Designing a minibinder against a KTSC domain-containing protein

This site on a KTSC domain-containing protein from Actinomycetes posed a mixed chemical problem: an acidic strand with backbone groups available for hydrogen bonding lay beside a greasy loop carrying an arginine. All structures and binding outcomes here were computed, not measured.

Target sequence: MDFQDLAVDRERRFSLGRETTTEQFYLSIPVALRLVDAEEYYRLTPEEFSRFREDPEAAGRLADRCRQRLEDPRLLVAPGPERGVG

Starting binder, 94 residues: SLNKFNGRYSIDGSVIYDKKSLKKFRKKFKKRLKKELKENGGSEKHAKEYRKAFEKFYNKVKKDPKSVPKQMKKMLKGQEKVYKKMQKEKAAAQ

Computed backbone of the complex, before any changes:
Amino acid sequence: MDFQDLAVDRERRFSLGRETTTEQFYLSIPVALRLVDAEEYYRLTPEEFSRFREDPEAAGRLADRCRQRLEDPRLLVAPGPERGVG
Amino acid sequence: SLNKFNGRYSIDGSVIYDKKSLKKFRKKFKKRLKKELKENGGSEKHAKEYRKAFEKFYNKVKKDPKSVPKQMKKMLKGQEKVYKKMQKEKAAAQ
Repeated sequence: MDFQDLAVDRERRFSLGRETTTEQFYLSIPVALRLVDAEEYYRLTPEEFSRFREDPEAAGRLADRCRQRLEDPRLLVAPGPERGVG
Repeated sequence: SLNKFNGRYSIDGSVIYDKKSLKKFRKKFKKRLKKELKENGGSEKHAKEYRKAFEKFYNKVKKDPKSVPKQMKKMLKGQEKVYKKMQKEKAAAQ
């Protein structure tokens, strides 16, 4: 997998990008583990990606749902058993 | 891609993509380790074990930056063992 960020929102703490081997669009968030941060990647449809590039408030609301673990079916990579806080 | 060599890992937005960023990552790791040991009552013995795992990671990725994802997983696995040992010792002392 090769995750390529296309936009970063530092205040809302999410990124938007594309996984280039599958061409899958994503929203990602940093999740604090004990000693490092791990990135969690959530799949987006092309339509969602286009919308979120133009509407960071909407992207931020999805990022918040991801932090609350309400969007786990979208995960591109399964988190480890010691899953951190977003 | 900046995240290609690091895979999925950073510290406070710092990712590893060259020797300079690796040194920055090391500095941030030391700060976070100090906080983690304080919060969990860790000793200098535990600190040495955490640092040993990190220095092995650091030396390997310095020689082979493409290995960051693999070496990070190994380091975190080793450090999880130190964490579990520390928690067992804390529980036994109660």

Initially, a binder loop followed the strand, with R8 and S10 pairing their backbones with target E39 and D37. The binder's three helices gathered around target R34, L35 and V36. Each variant was made from the parent sequence, meaning the best design at that point. Residues belong to the binder unless assigned to the target.

1. G13Y severely compromised predicted affinity. This loop glycine had only grazed target D37, yet the tyrosine variant could not be placed reliably. Perhaps the loop needed glycine's small size or its unusual backbone angles.

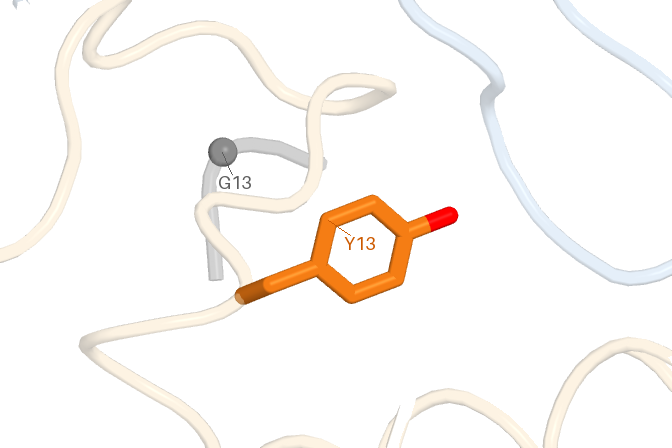
G13Y overlaid on the parent pose, with the old residue gray and the new orange; target residues, blue in other close-ups, are too distant to appear. The close-ups each come from a single predicted structure, whose polar contacts are dashed; the text follows the consensus of the predictions, so the two can differ.

2. F29D/E36T made modelled binding much weaker, leaving no dependable pose. In helix 1, F29 had rested against target L35, and E36 against target R34 and L35. Putting a carboxylate beside leucine was plausibly costly, though either change could have been responsible.

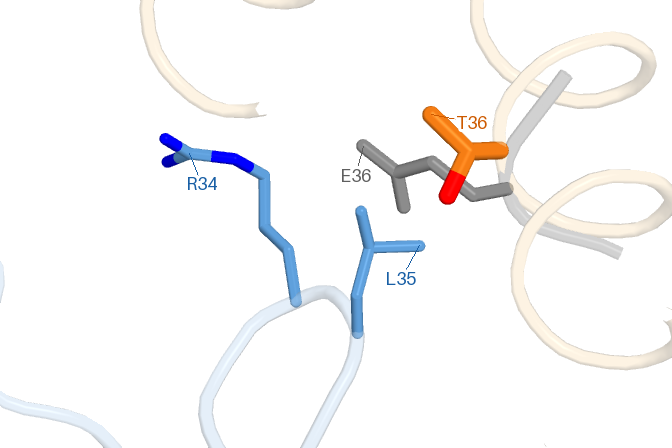
E36T overlaid on the parent pose, with target R34 and L35.

3. For I11L/L76K, the prediction was greatly weakened binding, with no convincing placement. Loop residue I11 and helix 3 residue L76 had both touched target V36. Reshaping one and charging the other may have spoiled that nonpolar patch.

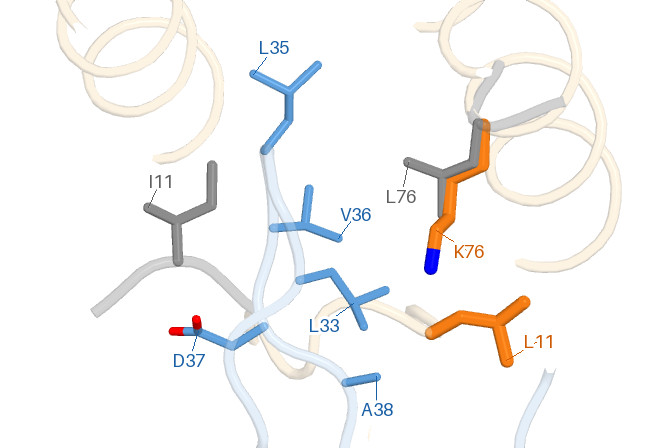
I11L/L76K overlaid on the parent pose, with target L33 through A38.

4. E80S came out about equivalent to the parent sequence in predicted binding and was not kept. In helix 3, E80 had formed a salt bridge with target R34 while sitting near the like charge of target E82. Serine instead hydrogen-bonded to target E82, so the losses and gains may have cancelled.

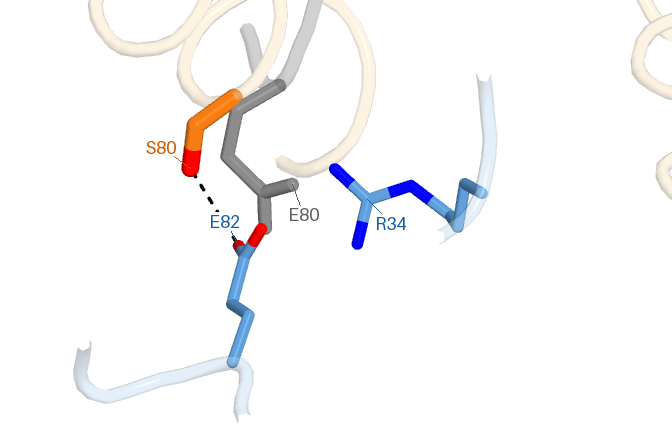
E80S with target R34 and E82.

5. Between R8I/Y50W and the parent sequence, the predicted advantage lay heavily with the parent. R8 had paired with the backbone of target E39, and Y50 in helix 2 had leaned on target L35. The variant had no trustworthy pose, and the effects of a branched loop residue and a larger ring could not be separated.

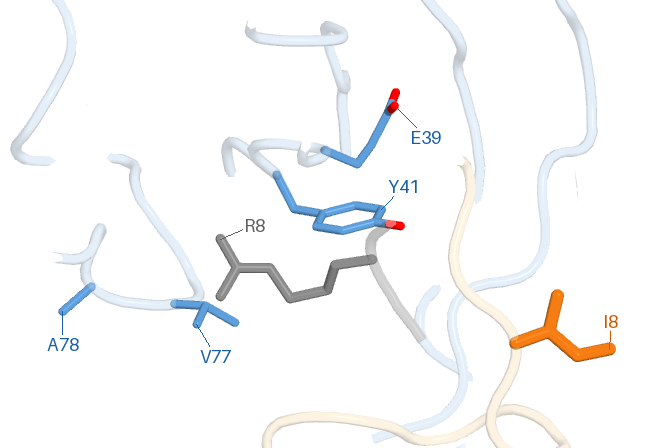
R8I overlaid on the parent pose, with target E39, Y41, V77 and A78.

6. N6P registered a large predicted affinity gain and became the parent sequence. Asparagine had made no lasting contact, whereas proline formed a backbone hydrogen bond with target F3, necessarily through its carbonyl. R8 gained a backbone hydrogen bond to target Y41, and S10 and V15 engaged target E39, although L33 and L76 let go of target L35 and V36, respectively. Proline's ring probably held the loop in a shape suited to pairing.

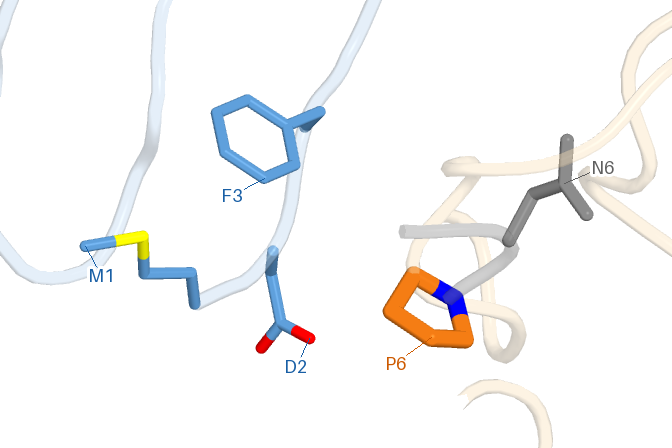
N6P with target M1, D2 and F3, the old binder overlaid on the new pose.

7. Predicted affinity for Y9F was badly compromised. Both rings lay against target A38, but the binder shifted: R8 left target V77 for polar contacts including a salt bridge with target D5, while S10 and V15 lost target E39. The contacts at position 9 did not explain why one hydroxyl mattered so much.

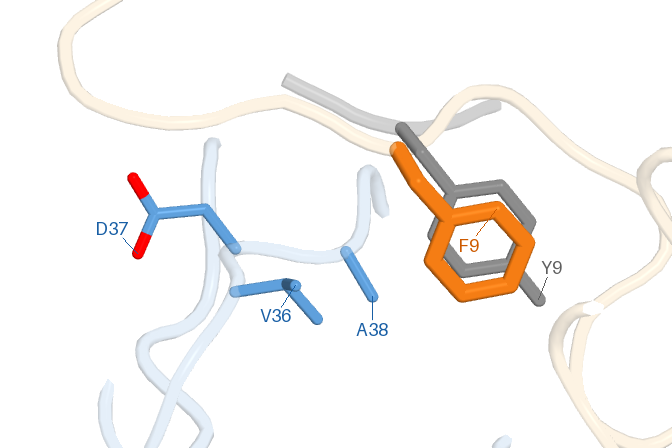
Y9F with target V36, D37 and A38.

8. E80S, now alongside P6, made computed binding little different and was not carried forward. Serine gave up the salt bridge to target R34 and this time found no regular partner. The bridge seemed worth little overall, perhaps because of repulsion from target E82.

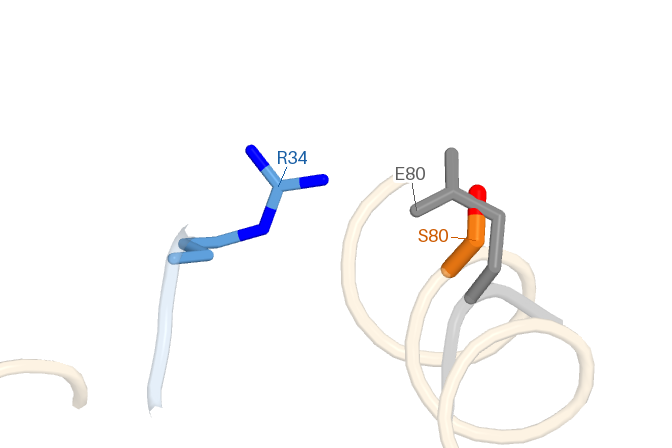
E80S with target R34.

9. For R8N, the predicted verdict was much weaker binding. Asparagine kept the backbone pairing with target E39 and touched target Y41, but lost arginine's packing against target F3 and V77. Y17 also parted from target D5. Arginine's long side chain apparently supplied something that backbone pairing alone could not.

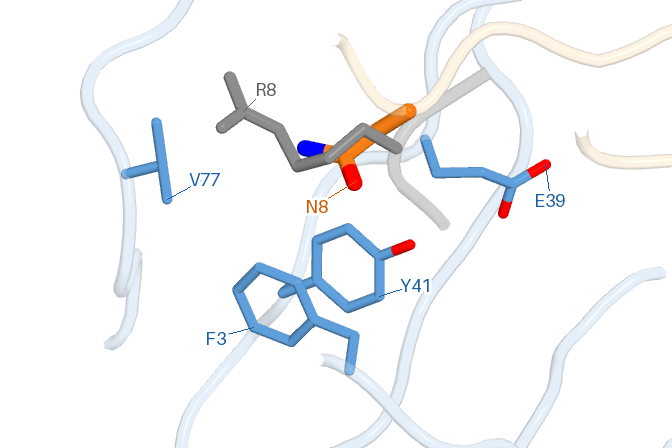
R8N with target F3, E39, Y41 and V77.

10. S10N/Q79W fared far worse than the parent sequence in modelled binding. In helix 3, tryptophan turned a glancing contact with target L35 into packing against target L35 and V36. However, the binder moved, position 10 lost its hydrogen bonds to target D37 and E39, and R8 lost those to target E39 and Y41. The added nonpolar contact apparently could not make up for the strand pairing, whichever change displaced it.

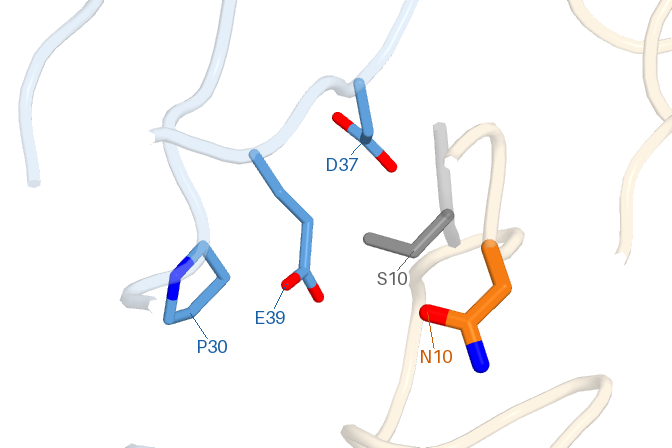
S10N with target P30, D37 and E39.

11. With P6G set against the parent sequence, predicted binding favored the parent. The backbone bond to target F3 disappeared, glycine merely brushed target D2 and F3, and R8 slipped off target V77. Neither glycine nor asparagine had sustained that bond, supporting the idea that proline's stiffness helped.

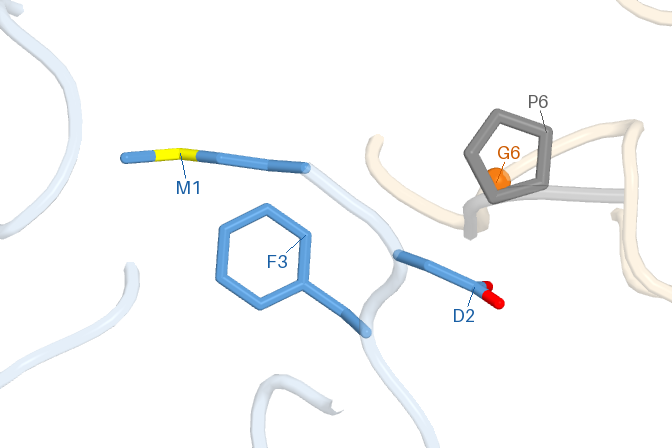
P6G with target M1, D2 and F3.

12. Y9N/E80I registered a large predicted affinity loss, with no credible placement. The changes removed the ring against target A38 and the charge paired with target R34. Because position 80 had tolerated serine, Y9N was the likelier cause, although isoleucine was never tested alone.

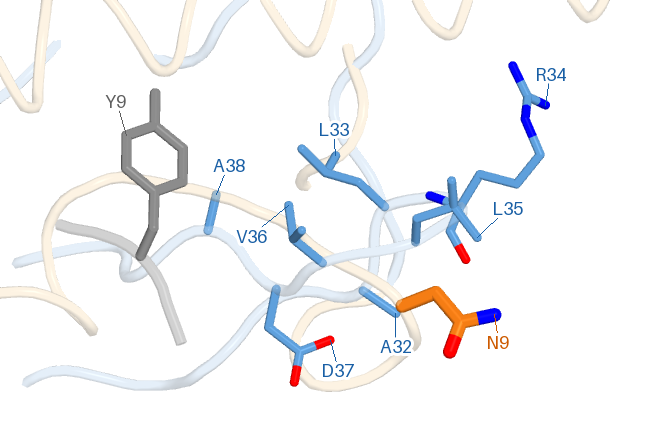
Y9N overlaid on the parent pose, with target A32 through A38.

13. With R8L, computed affinity fell steeply. Leucine only skimmed target D37 and E39, keeping neither arginine's packing nor its backbone bonds. In the altered pose, Y9 moved from target A38 to target P30 and E39, and S10 came off the strand. Hydrophobicity alone seemed no substitute for arginine's reach and charged tip.

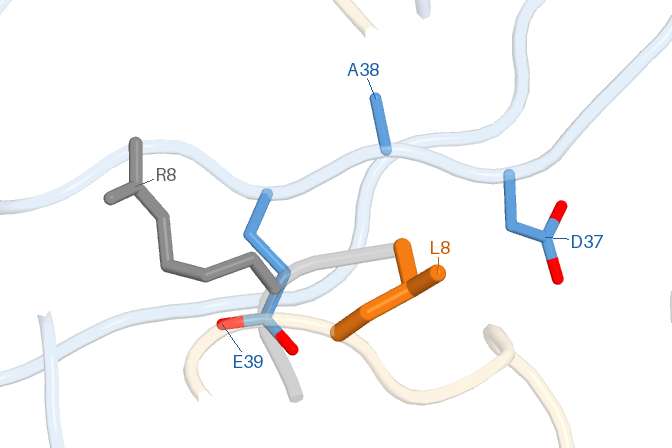
R8L with target D37, A38 and E39, the old binder overlaid on the new pose.

14. R8A/D12N made predicted binding far weaker, and no reliable complex emerged. D12 had lain at the fringe of target D37, so neutralizing it might have eased repulsion, but alanine removed most of the side chain that met target F3 and V77. That truncation was the stronger suspect, given the single changes at position 8.

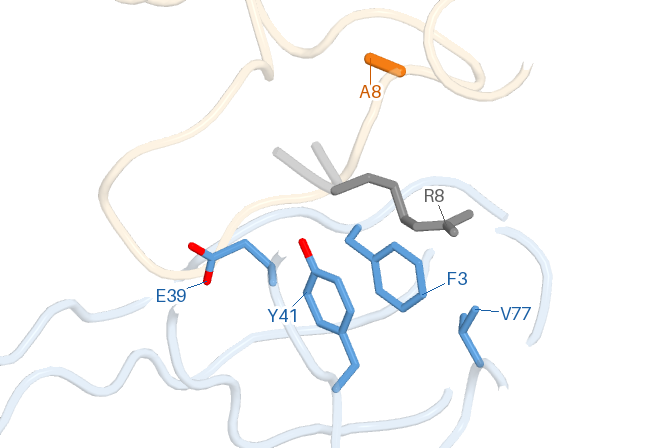
R8A overlaid on the parent pose, with target F3, E39, Y41 and V77.

15. For G7Q/Y9H, the prediction was sharply weakened binding. Position 7 traded a faint contact with target Y41 for one with target D5, and histidine lost tyrosine's hold on target A38. The binder repositioned, bridging K28 to target D37 while R8 came unpaired from target E39. Either loop change could have driven this.

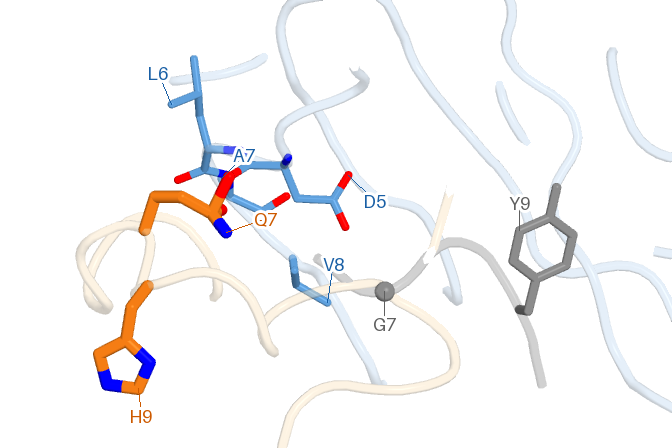
G7Q/Y9H with target D5, L6, A7 and V8, the old binder overlaid on the new pose.

16. E36I came out far below the parent sequence in predicted binding. Isoleucine still sat against target R34 and L35, and L76 regained target V36, but R8 lost target F3 and V77, and S10 its bond to target E39. Glutamate's charge may have suited the nearby target arginine, though the local contacts did not explain the loss.

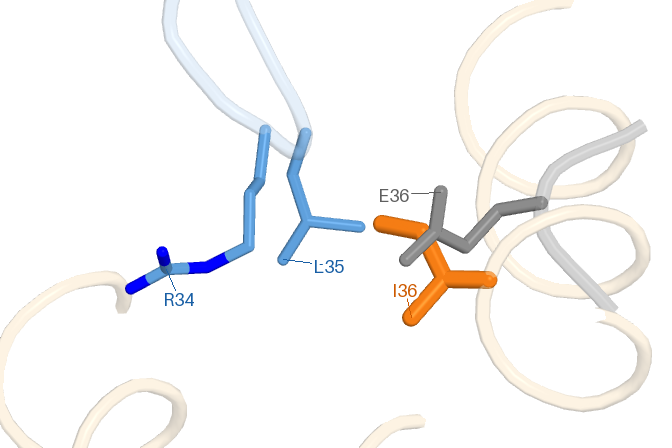
E36I with target R34 and L35.

17. Between S14V/Q79E and the parent sequence, the predicted advantage went to the variant, which was kept. Loop position 14 had no persistent target contact before or after, while E79 settled against target L35, which glutamine had only grazed. L76 picked up target L33, and V15 left target E39. Valine may have steadied the loop, or glutamate may have suited the neighborhood of target R34; neither was tested alone.

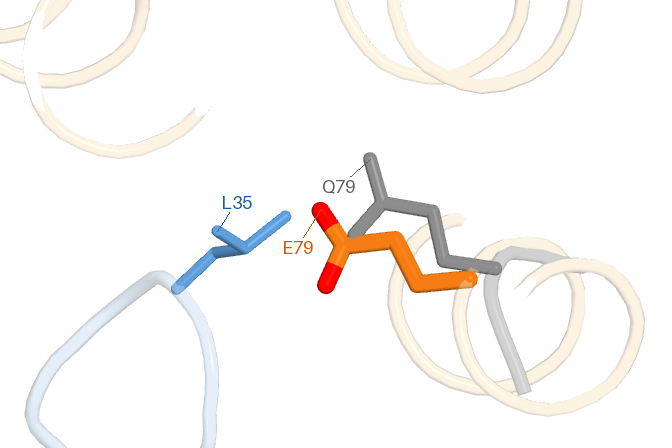
Q79E with target L35.

The best design was N6P/S14V/Q79E, with a confidently modelled interface and far better predicted binding than the start.

Final sequence: SLNKFPGRYSIDGVVIYDKKSLKKFRKKFKKRLKKELKENGGSEKHAKEYRKAFEKFYNKVKKDPKSVPKQMKKMLKGEEKVYKKMQKEKAAAQ

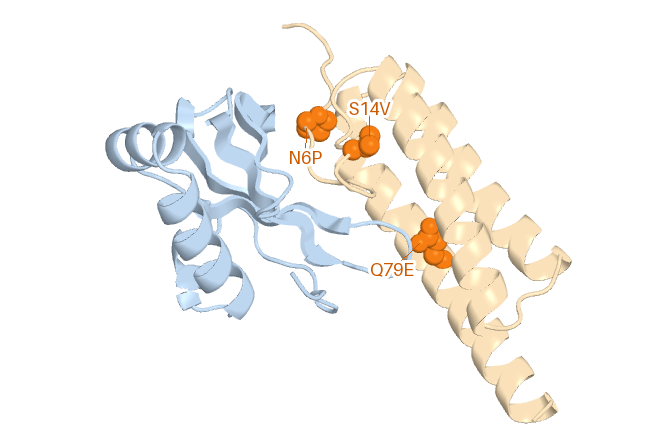
The final complex, target pale blue and binder pale orange, with the side chains of N6P/S14V/Q79E as orange spheres.

Along the target's strands, the predictions favored a well-shaped loop making backbone hydrogen bonds: rigid proline at 6 against target F3, arginine at 8 pairing with target E39 and reaching target F3 and V77, and small, polar serine at 10 bonding to target D37 and E39. They also favored tyrosine at 9 over target A38 and glycine at 13, while Y17 added contacts with target Q4 and D5.

Around the target's greasy loop, the favored design placed I11 and F25 on target V36, F29 and Y50 on target L35, and L76 on target L33. More polar residues completed the site, with R32 bridging to target D37, E36 and Y83 against target R34, and E79, which arrived with V14, against target L35. Position 80 tolerated serine. The predictions argued against replacing R8 or Y9, loosening position 6, swapping E36 for isoleucine, or adding hydrophobic contact at the expense of strand pairing.